# Design review: a minibinder against a streptococcal glycosyltransferase

The starting design was a 68-residue minibinder that laid one strand along a target strand and rested its helices on the neighbouring surface. Its target was a glycosyltransferase from a Streptococcus species, possibly a single domain of the enzyme. All structures and outcomes here were predicted rather than measured, and real binding may differ.

Target sequence: MFLTYKILKSCYDTYLPNIDYVIHHGAAGIFYKAIANTIPSLIIPMDFDQYDFAKRADYFQVGIYAKNRKLKTVLDAFQNLITTDWPNLPKYAKEVNNTPSSLLLAKEIDRLTQ

Starting design: MEFSLEELFIIPIRAKRFDFKKSIDQRRLERLLQPIIEAMDSGDPEAFQRAKKKFQREFRRAERRARQ

In silico complex, binder last:
């Protein structure tokens, strides 16, 4: 089931520059756009490659991985999200913004997980 | 169409104006987070959008209370 292109277009490209935190389930688009805007993520993965992006967020220190959807887990992750200083996030934001396309960022992630 | 349900589960949070470390208690966070988790578990994008709007409103109200 899919929604119209207009709904997705209005969701985050317009508002992210004014946002301090973002909760999402780990889709590649929002993962990289959050980094590009220097926004730490709480990632609550639901399926497939979302767990991989959640683990990468933890490794790079650009977000918090909620390992399951139990209330205590998500609560603790949210509290950590809003109380943690994110000193590495500006560096990765700069790399994402200075790199043409997601290809170079994908290579960086793959290199670190080898 | 490249749209997917996963892109609908995004909650942006605006919270620049106060120190979170002492500002939001655990019970408030539980009330904010529980409907989000339930909507994600249901996989229903309309339920998620309703929970998201409520979260964003209540989060701002909780922030104001915590700053007083």
């Amino acid at each position: 089931m899919f929604l119209t292109y207009k709904i997705l277009k209005s969701c985050y490209d317009t508002y992210l520059p004014n946002i301090d935190y973002v909760i999402h389930h780990g889709a590649a688009g929002i993962f990289y756009k959050a980094i590009a805007n220097t926004i730490p993520s709480l990632i609550i993965p639901m399926d497939f490659d979302q767990y991989d992006f959640a683990k990468r967020a933890d490794y790079f220190q650009v977000g918090i991985y909620a390992k399951n959807r139990k209330l205590k887990t998500v609560l603790d992750a949210f509290q950590n999200l809003i109380t943690t200083d994110w000193p590495n996030l500006p560096k990765y934001a700069k790399e994402v913004n200075n790199t043409p396309s997601s290809l170079l960022l994908a290579k960086e992630i793959d290199r670190l997980t080898q | 169409m490249e749209f997917s349900l996963e892109e609908l589960f995004i909650i942006p949070i605006r919270a620049k104006r106060f120190d979170f470390k002492k500002s939001i208690d655990q019970r408030r966070l539980e009330r904010l987070l529980q409907p989000i988790i339930e909507a994600m578990d249901s996989g229903d994008p309309e339920a998620f959008q309703r929970a998201k709007k409520k979260f964003q409103r209540e989060f701002r109200r909780a922030e104001r209370r915590a700053r007083q």

Binder Ile11 and Ile13 made backbone hydrogen bonds with target Asp20, Tyr21 and Ile23. The binder's second helix placed Leu29, Leu33 and Ile37 over a hydrophobic patch formed by target Leu71, Val74, Leu75 and Phe78. Further along that helix, binder Asp41 formed a salt bridge with target Arg69.

## The second helix and the paired strand

Given glutamine 26 to arginine and leucine 33 to glutamine, the first variant was expected to fall far short of the starting design in binding. Binder Gln26 had touched target Leu75, and binder Leu33 had covered target Val74 and Leu75. The variant could not be placed reliably. A polar amide on this hydrophobic patch was a plausible cause, although the edits were not separated.

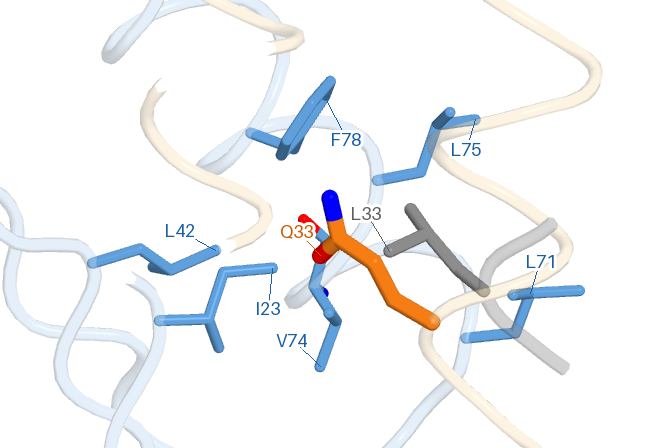
Leucine 33 to glutamine, overlaid on the earlier pose, with the old side chain gray, the new one orange, and target residues including Val74, Leu75 and Phe78 blue. In every panel, a dashed line is a polar contact in that particular model; a bond that most other predictions lack is treated as absent in the text.

The variant with phenylalanine 3 to proline, isoleucine 13 to valine and glutamate 30 to aspartate was predicted to bind far worse. Binder position 3 lost target Tyr5, position 13 kept its backbone bonds but lost target Phe78, and position 30 kept target Leu71 but lost Leu75. Each smaller side chain covered less of the target, and a new contact between binder Phe55 and target Ile23 apparently did not compensate.

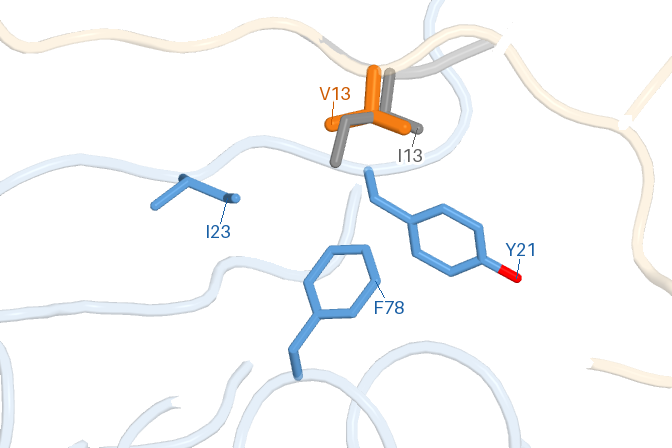
Isoleucine 13 to valine, beside target Tyr21, Ile23 and Phe78.

In terms of predicted binding, phenylalanine 9 to leucine, isoleucine 10 to glycine and aspartate 41 to glycine together were a large step backward. The original residues had met target His25, the Tyr12 and Ile30 pair, and Arg69, respectively. No dependable arrangement emerged afterward. Glycine removes side-chain contacts and loosens the backbone, so both strand and helix may have suffered.

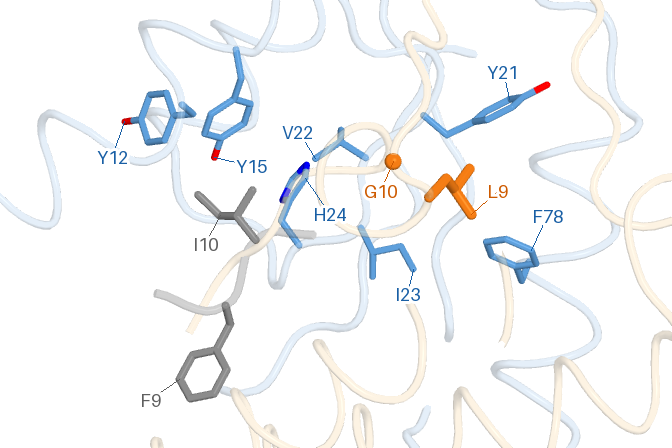
Isoleucine 10 to glycine and phenylalanine 9 to leucine, overlaid on the earlier pose near target Tyr12, Ile23 and His24.

## The strand's flanking loops and the first helix

With glutamate 6 to arginine and phenylalanine 20 to tyrosine, the variant was expected to roughly equal the starting design, which remained the current lead. Binder Arg6 kept the contact with target His25 and added Ala27, while binder Tyr20 rested on target Ile82 as phenylalanine had. The charge reversal and the added hydroxyl seemed tolerated together.

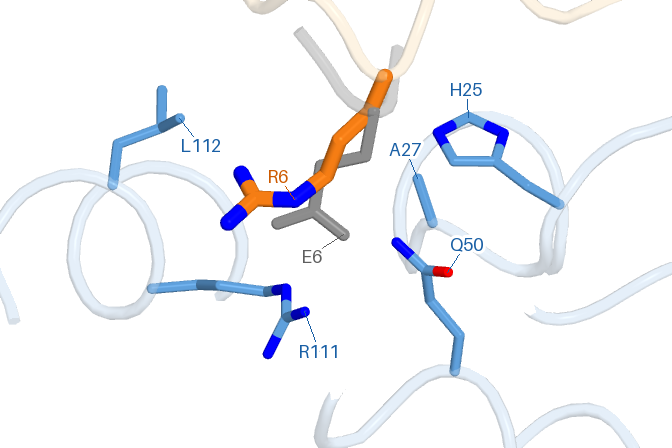
Glutamate 6 to arginine, near target His25 and Ala27.

The variant carrying phenylalanine 9 to tyrosine and arginine 17 to lysine bound better in the prediction and became the current lead. Binder Tyr9 retained target His25 and also reached Met46, and binder Met40 gained target His25. Binder position 17 had no lasting contact before or after. The wider reach of tyrosine offered the more visible explanation, but neither edit was tested alone.

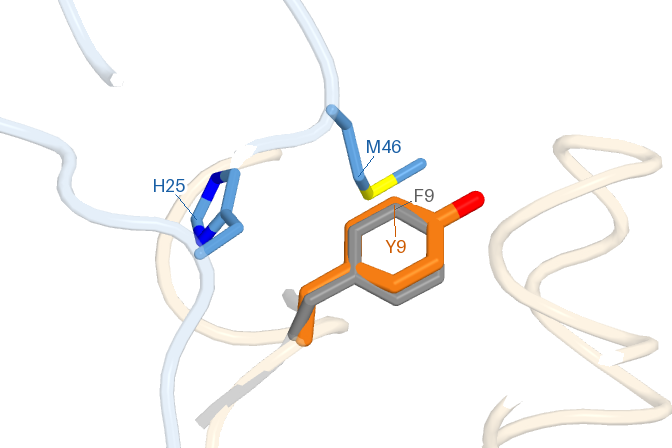
Phenylalanine 9 to tyrosine, beside target His25 and Met46.

For modelled binding, glutamate 7 to alanine, isoleucine 13 to threonine and glutamine 34 to isoleucine were a large setback. In the current lead, binder Glu7 lay against target Cys11 and Tyr12, binder Ile13 against target Tyr21, Ile23 and Phe78, and binder Gln34 only grazed target Leu71. The variant's placement was uncertain. Threonine may have fitted poorly because it brought a hydroxyl into a largely nonpolar site.

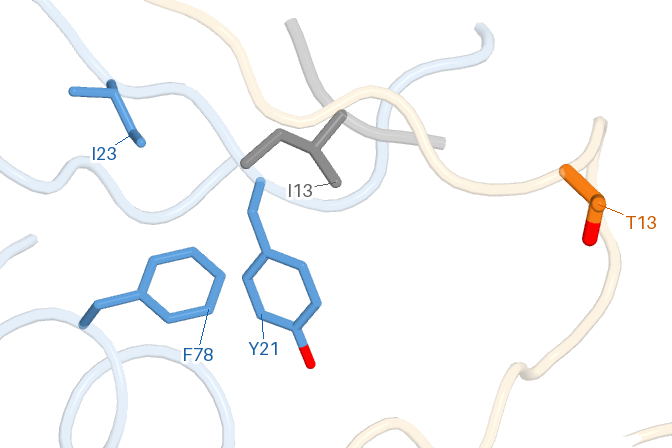
Isoleucine 13 to threonine, overlaid on the earlier pose beside target Tyr21, Ile23 and Phe78.

Given arginine 14 to lysine and glutamine 26 to glutamate, the variant was expected to bind about as well as the current lead, and it was not kept. Binder Arg14 had brushed target Asn18, Ile19 and Asp20, whereas lysine hydrogen-bonded to the backbone of that asparagine. Binder position 26 stayed on target Leu75, and binder Met40 picked up target Arg69. These adjustments brought no evident net benefit.

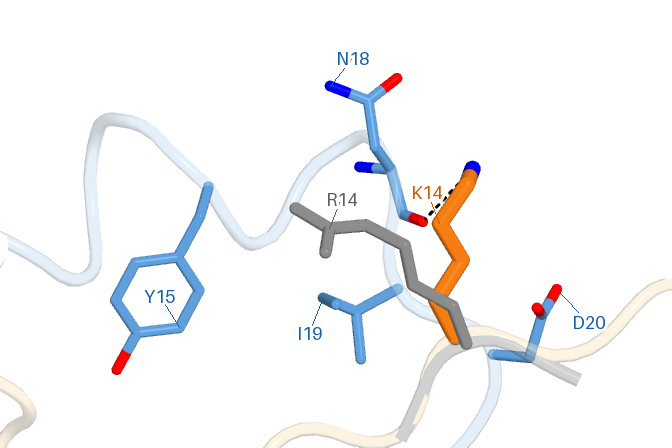
Arginine 14 to lysine, near target Asn18, Ile19 and Asp20.

The variant with leucine 5 to glutamate, alanine 15 to isoleucine and phenylalanine 20 to tyrosine was predicted to bind better, and all three edits were carried forward. Binder Ile15 kept alanine's contacts with target Asp20 and Tyr21 and added Ile82. Binder Tyr20 now touched target Phe78 as well as Ile82, while binder position 5 gave up a faint contact with target His25.

Elsewhere, binder Glu7 gained a hydrogen bond to the backbone of target Tyr12, and binder Ile11 lost its packing against target Ile23. Fuller coverage around target Ile82 may explain the gain. Binder Tyr20 had already appeared in a neutral variant, which pointed toward binder Ile15 without proving its role.

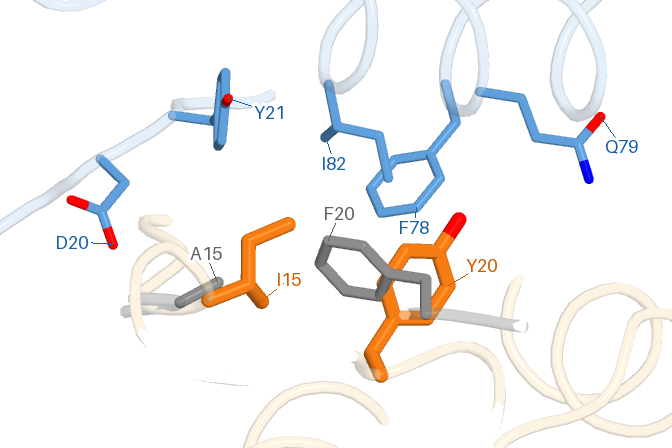
Alanine 15 to isoleucine and phenylalanine 20 to tyrosine, near target Tyr21, Phe78 and Ile82.

## The strand's side chains and the Arg69 edge of the target

In terms of computed binding, isoleucine 13 to valine with glutamine 26 to glutamate was neither a gain nor a loss, so the current lead stood. Binder Val13 preserved the strand pairing and the contacts with target Tyr21 and Ile23, and here also touched Phe78. Binder Glu26 stayed on target Leu75 and added a hydrogen bond to target Gln79. Valine was therefore acceptable in this setting, which suggested that its earlier companions, binder Pro3 and Asp30, had contributed to that variant's loss.

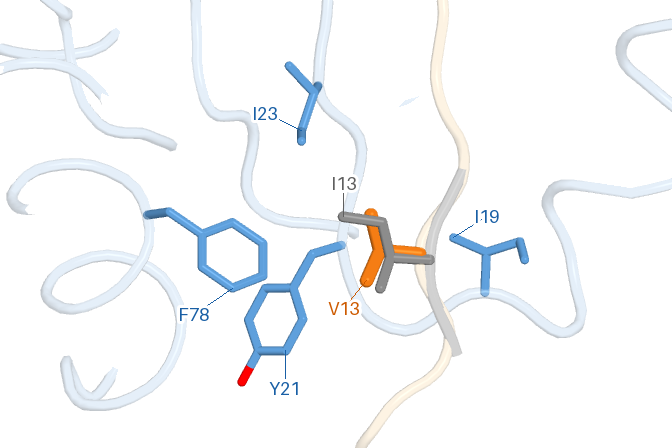
Isoleucine 13 to valine, among target Ile19, Tyr21, Ile23 and Phe78.

Given methionine 1 to isoleucine and aspartate 41 to valine, the variant was expected to fall short of the current lead. Binder position 1 stayed unengaged. Binder Val41 touched target Met46 and Arg69 but could not replace aspartate's salt bridge, a likely cost. Binder Tyr9 also lost target Met46, and binder Glu7 lost its hydrogen bond to target Tyr12.

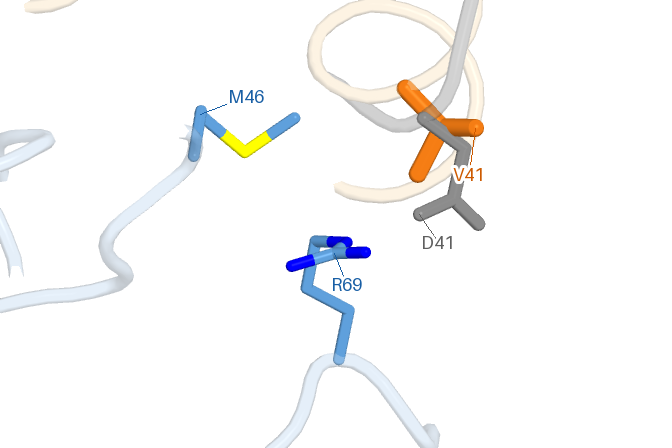
Aspartate 41 to valine, beside target Met46 and Arg69.

The variant combining proline 12 to phenylalanine, tyrosine 20 to phenylalanine and isoleucine 37 to lysine bound far worse, as modelled. Binder Pro12 had nestled against target Tyr15 and Ile19, binder Tyr20 against target Phe78 and Ile82, and binder Ile37 against target Arg69, Leu71 and Val74. The new contacts could not be established. A bulky ring may have crowded the proline's site, and lysine would have put positive charge beside the target arginine.

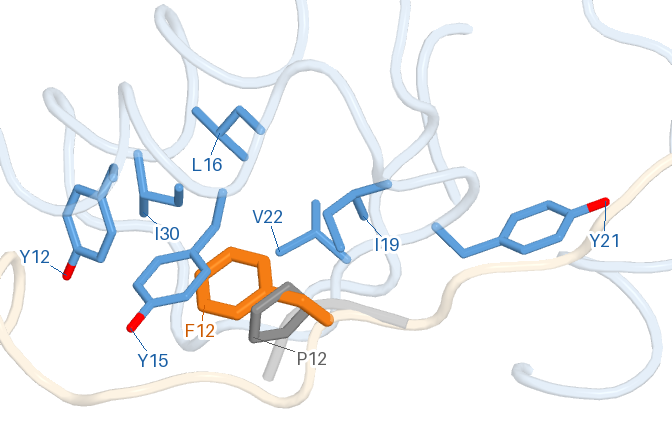
Proline 12 to phenylalanine, near target Tyr12, Tyr15 and Ile19.

For predicted binding, proline 12 to valine, lysine 16 to leucine and leucine 33 to methionine were a large step backward. Besides the proline, these edits replaced a lysine lying against target Asp20 and a leucine seated on target Val74 and Leu75. No trustworthy complex resulted. The loss of proline's rigid ring, of a charge suited to aspartate, or of leucine's branched shape could each have mattered.

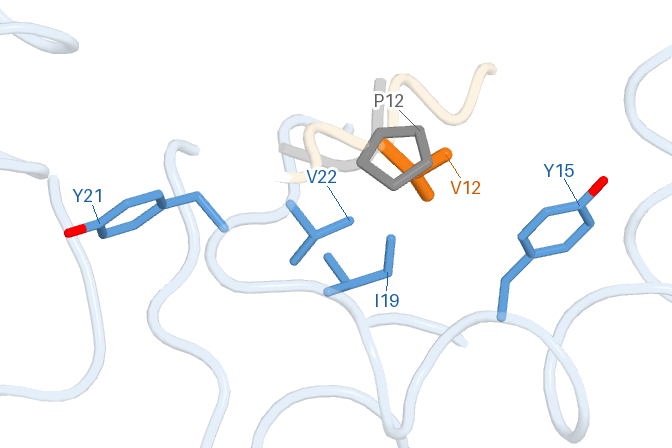
Proline 12 to valine, near target Tyr15 and Ile19.

With proline 12 to leucine, tyrosine 20 to leucine and methionine 40 to phenylalanine, the variant was expected to trail the current lead by a wide margin. Binder Met40 had fitted against target His25, Ile44 and Met46, where a rigid ring might adapt less easily, and binder position 20 lost its aromatic ring beside target Phe78. The binder again had no reliable placement. Every replacement of binder Pro12 shared this result, implicating the proline, although other edits always came with it.

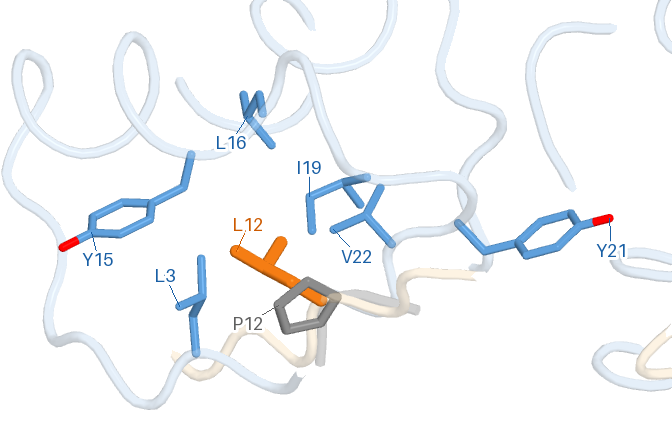
Proline 12 to leucine, near target Tyr15, Leu16 and Ile19.

## The binder's aromatic contacts

The variant with tyrosine 9 to phenylalanine, isoleucine 11 to valine and tyrosine 20 to phenylalanine was predicted to bind far worse. Both rings kept their target partners, His25 and Met46 for the first and Phe78 and Ile82 for the second. Binder Val11 retained the backbone bond to target Ile23 and also packed against it. Binder Glu7 lost its hydrogen bond to target Tyr12, but the contacts hardly explained so large a drop.

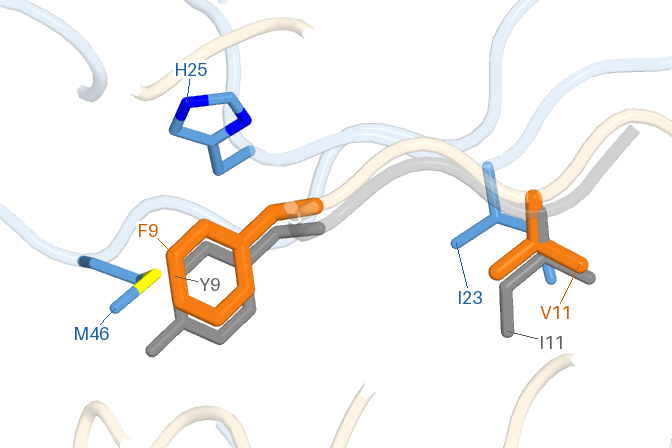
Tyrosine 9 to phenylalanine and isoleucine 11 to valine, beside target Ile23, His25 and Met46.

In terms of modelled binding, tyrosine 9 to phenylalanine and tyrosine 20 to phenylalanine by themselves were a step backward. The rings again held their partners, and binder Phe9 added a backbone hydrogen bond to target His25. However, binder Arg14, Ile15 and Lys16 lost packing against target Ile19, Ile82 and Asp20, respectively. At least one hydroxyl thus seemed useful. The preceding variant differed only by binder Val11 and fared worse, which favored isoleucine there.

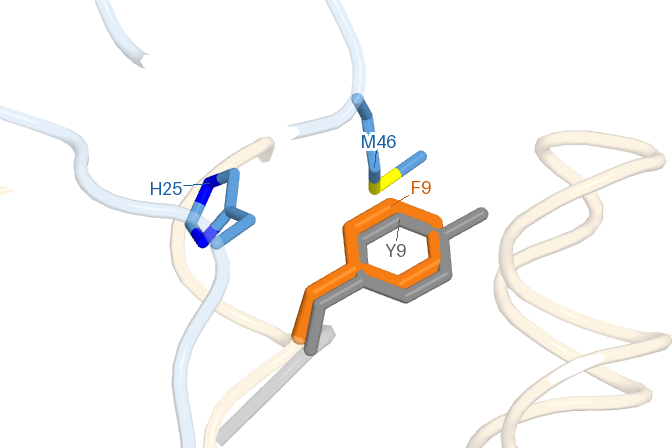
Tyrosine 9 to phenylalanine, beside target His25 and Met46.

## The helices and the rim of the interface

Given glutamate 30 to aspartate and aspartate 41 to glutamate, the variant was expected to fall far short of the current lead. Binder Glu41 kept the salt bridge to target Arg69 and touched target Met46, which binder Tyr9 lost. Binder Asp30 reached target Leu71 but no longer Leu75, just as in its earlier, similarly poor variant. Both charges were conserved, so side-chain length appeared to matter, perhaps because glutamate's extra methylene covered target Leu75.

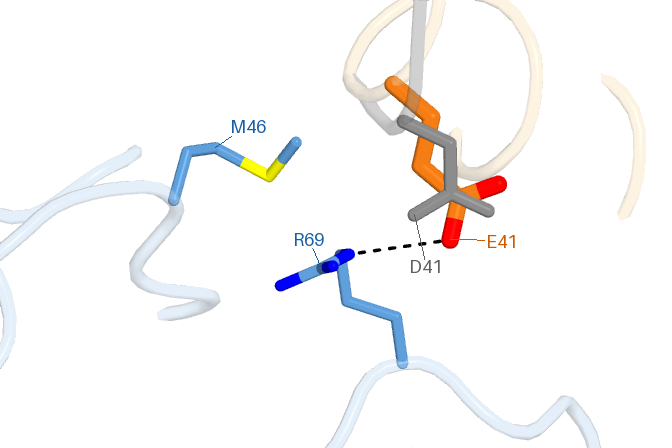
Aspartate 41 to glutamate, beside target Met46 and Arg69.

The variant with methionine 1 to glutamine and phenylalanine 18 to glutamate was predicted to bind better and became the current lead. Neither position held a steady target contact before or after. Nearby binder Lys17, however, now lay against target Ile82 and Thr83, hydrogen-bonded to the latter's backbone, and formed a salt bridge with target Asp85. Binder Ile11 regained its packing against target Ile23, while some contacts lapsed, including that of binder Ile15 with target Ile82. The benefit was presumably indirect, perhaps through a different seating of the first helix.

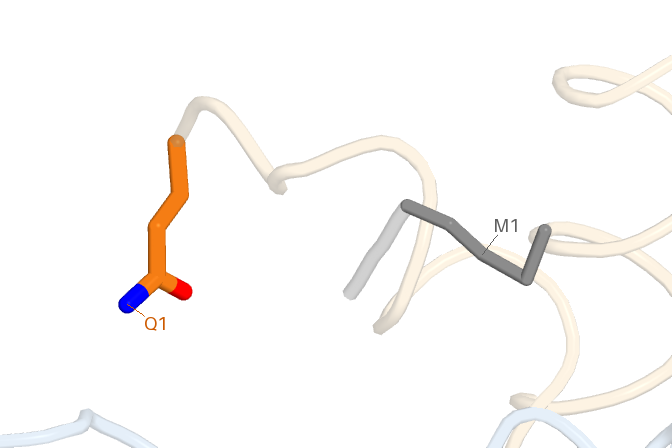
Methionine 1 to glutamine, with the old binder overlaid on the new pose and no target residue close enough to draw.

For computed binding, tyrosine 9 to phenylalanine, lysine 17 to glutamate and phenylalanine 55 to leucine were a large step backward. Binder Glu17 lost all of lysine's contacts, possibly repelled by target Asp85, and binder Leu55 no longer reached target Ile23 or Phe78. The binder shifted, moving its Phe9 off target Met46 and onto Ile23, His24 and Ile44 while retaining His25. Binder Tyr20 left target Phe78 and Ile82. No single edit could be held responsible.

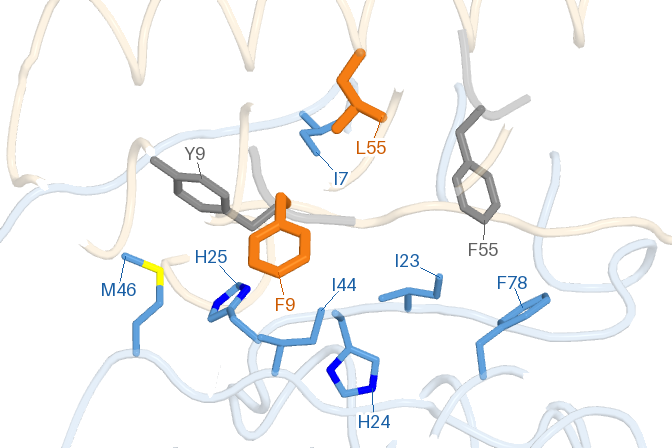
Tyrosine 9 to phenylalanine and phenylalanine 55 to leucine, near target Ile23, His25, Ile44 and Phe78.

## The interface as a whole

The best design was the variant that introduced binder Gln1 and Glu18, and it was predicted to bind far better than the starting design. It also carried leucine 5 to glutamate, phenylalanine 9 to tyrosine, alanine 15 to isoleucine, arginine 17 to lysine and phenylalanine 20 to tyrosine.

Final design: QEFSEEELYIIPIRIKKEDYKKSIDQRRLERLLQPIIEAMDSGDPEAFQRAKKKFQREFRRAERRARQ

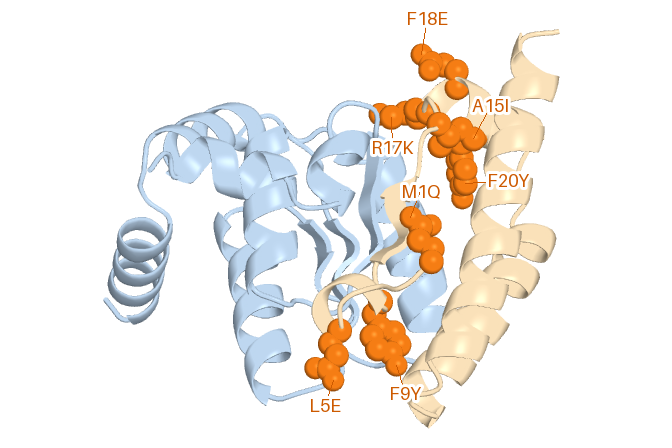
The final complex, with the target pale blue, the binder pale orange and side chains that differ from the start as orange spheres.

The predictions favored a binder strand paired along target Asp20 to Ile23, with isoleucine at binder positions 10 and 11, proline at 12, and a branched nonpolar residue at 13. Beside it, the better designs covered the target patch from Leu71 to Phe78 with the binder's hydrophobic Leu29, Leu33, Ile37, Phe55 and Phe59.

Around that core, they favored binder tyrosines at 9 and 20, isoleucine at 15, lysine at 17 near target Asp85, glutamate at 30, and aspartate at 41 opposite target Arg69. Polar residues suited binder positions 1, 5 and 18, which made no lasting contact with the target.

The predictions argued against glycine in the binder's strand, replacing its Pro12, shortening its Ile11 or Glu30, putting polar side chains at its positions 13, 33 or 37, and giving up the salt bridges from its positions 17 and 41. Most of these preferences were inferred from combined edits, so they were less certain for any single position than for the interface overall.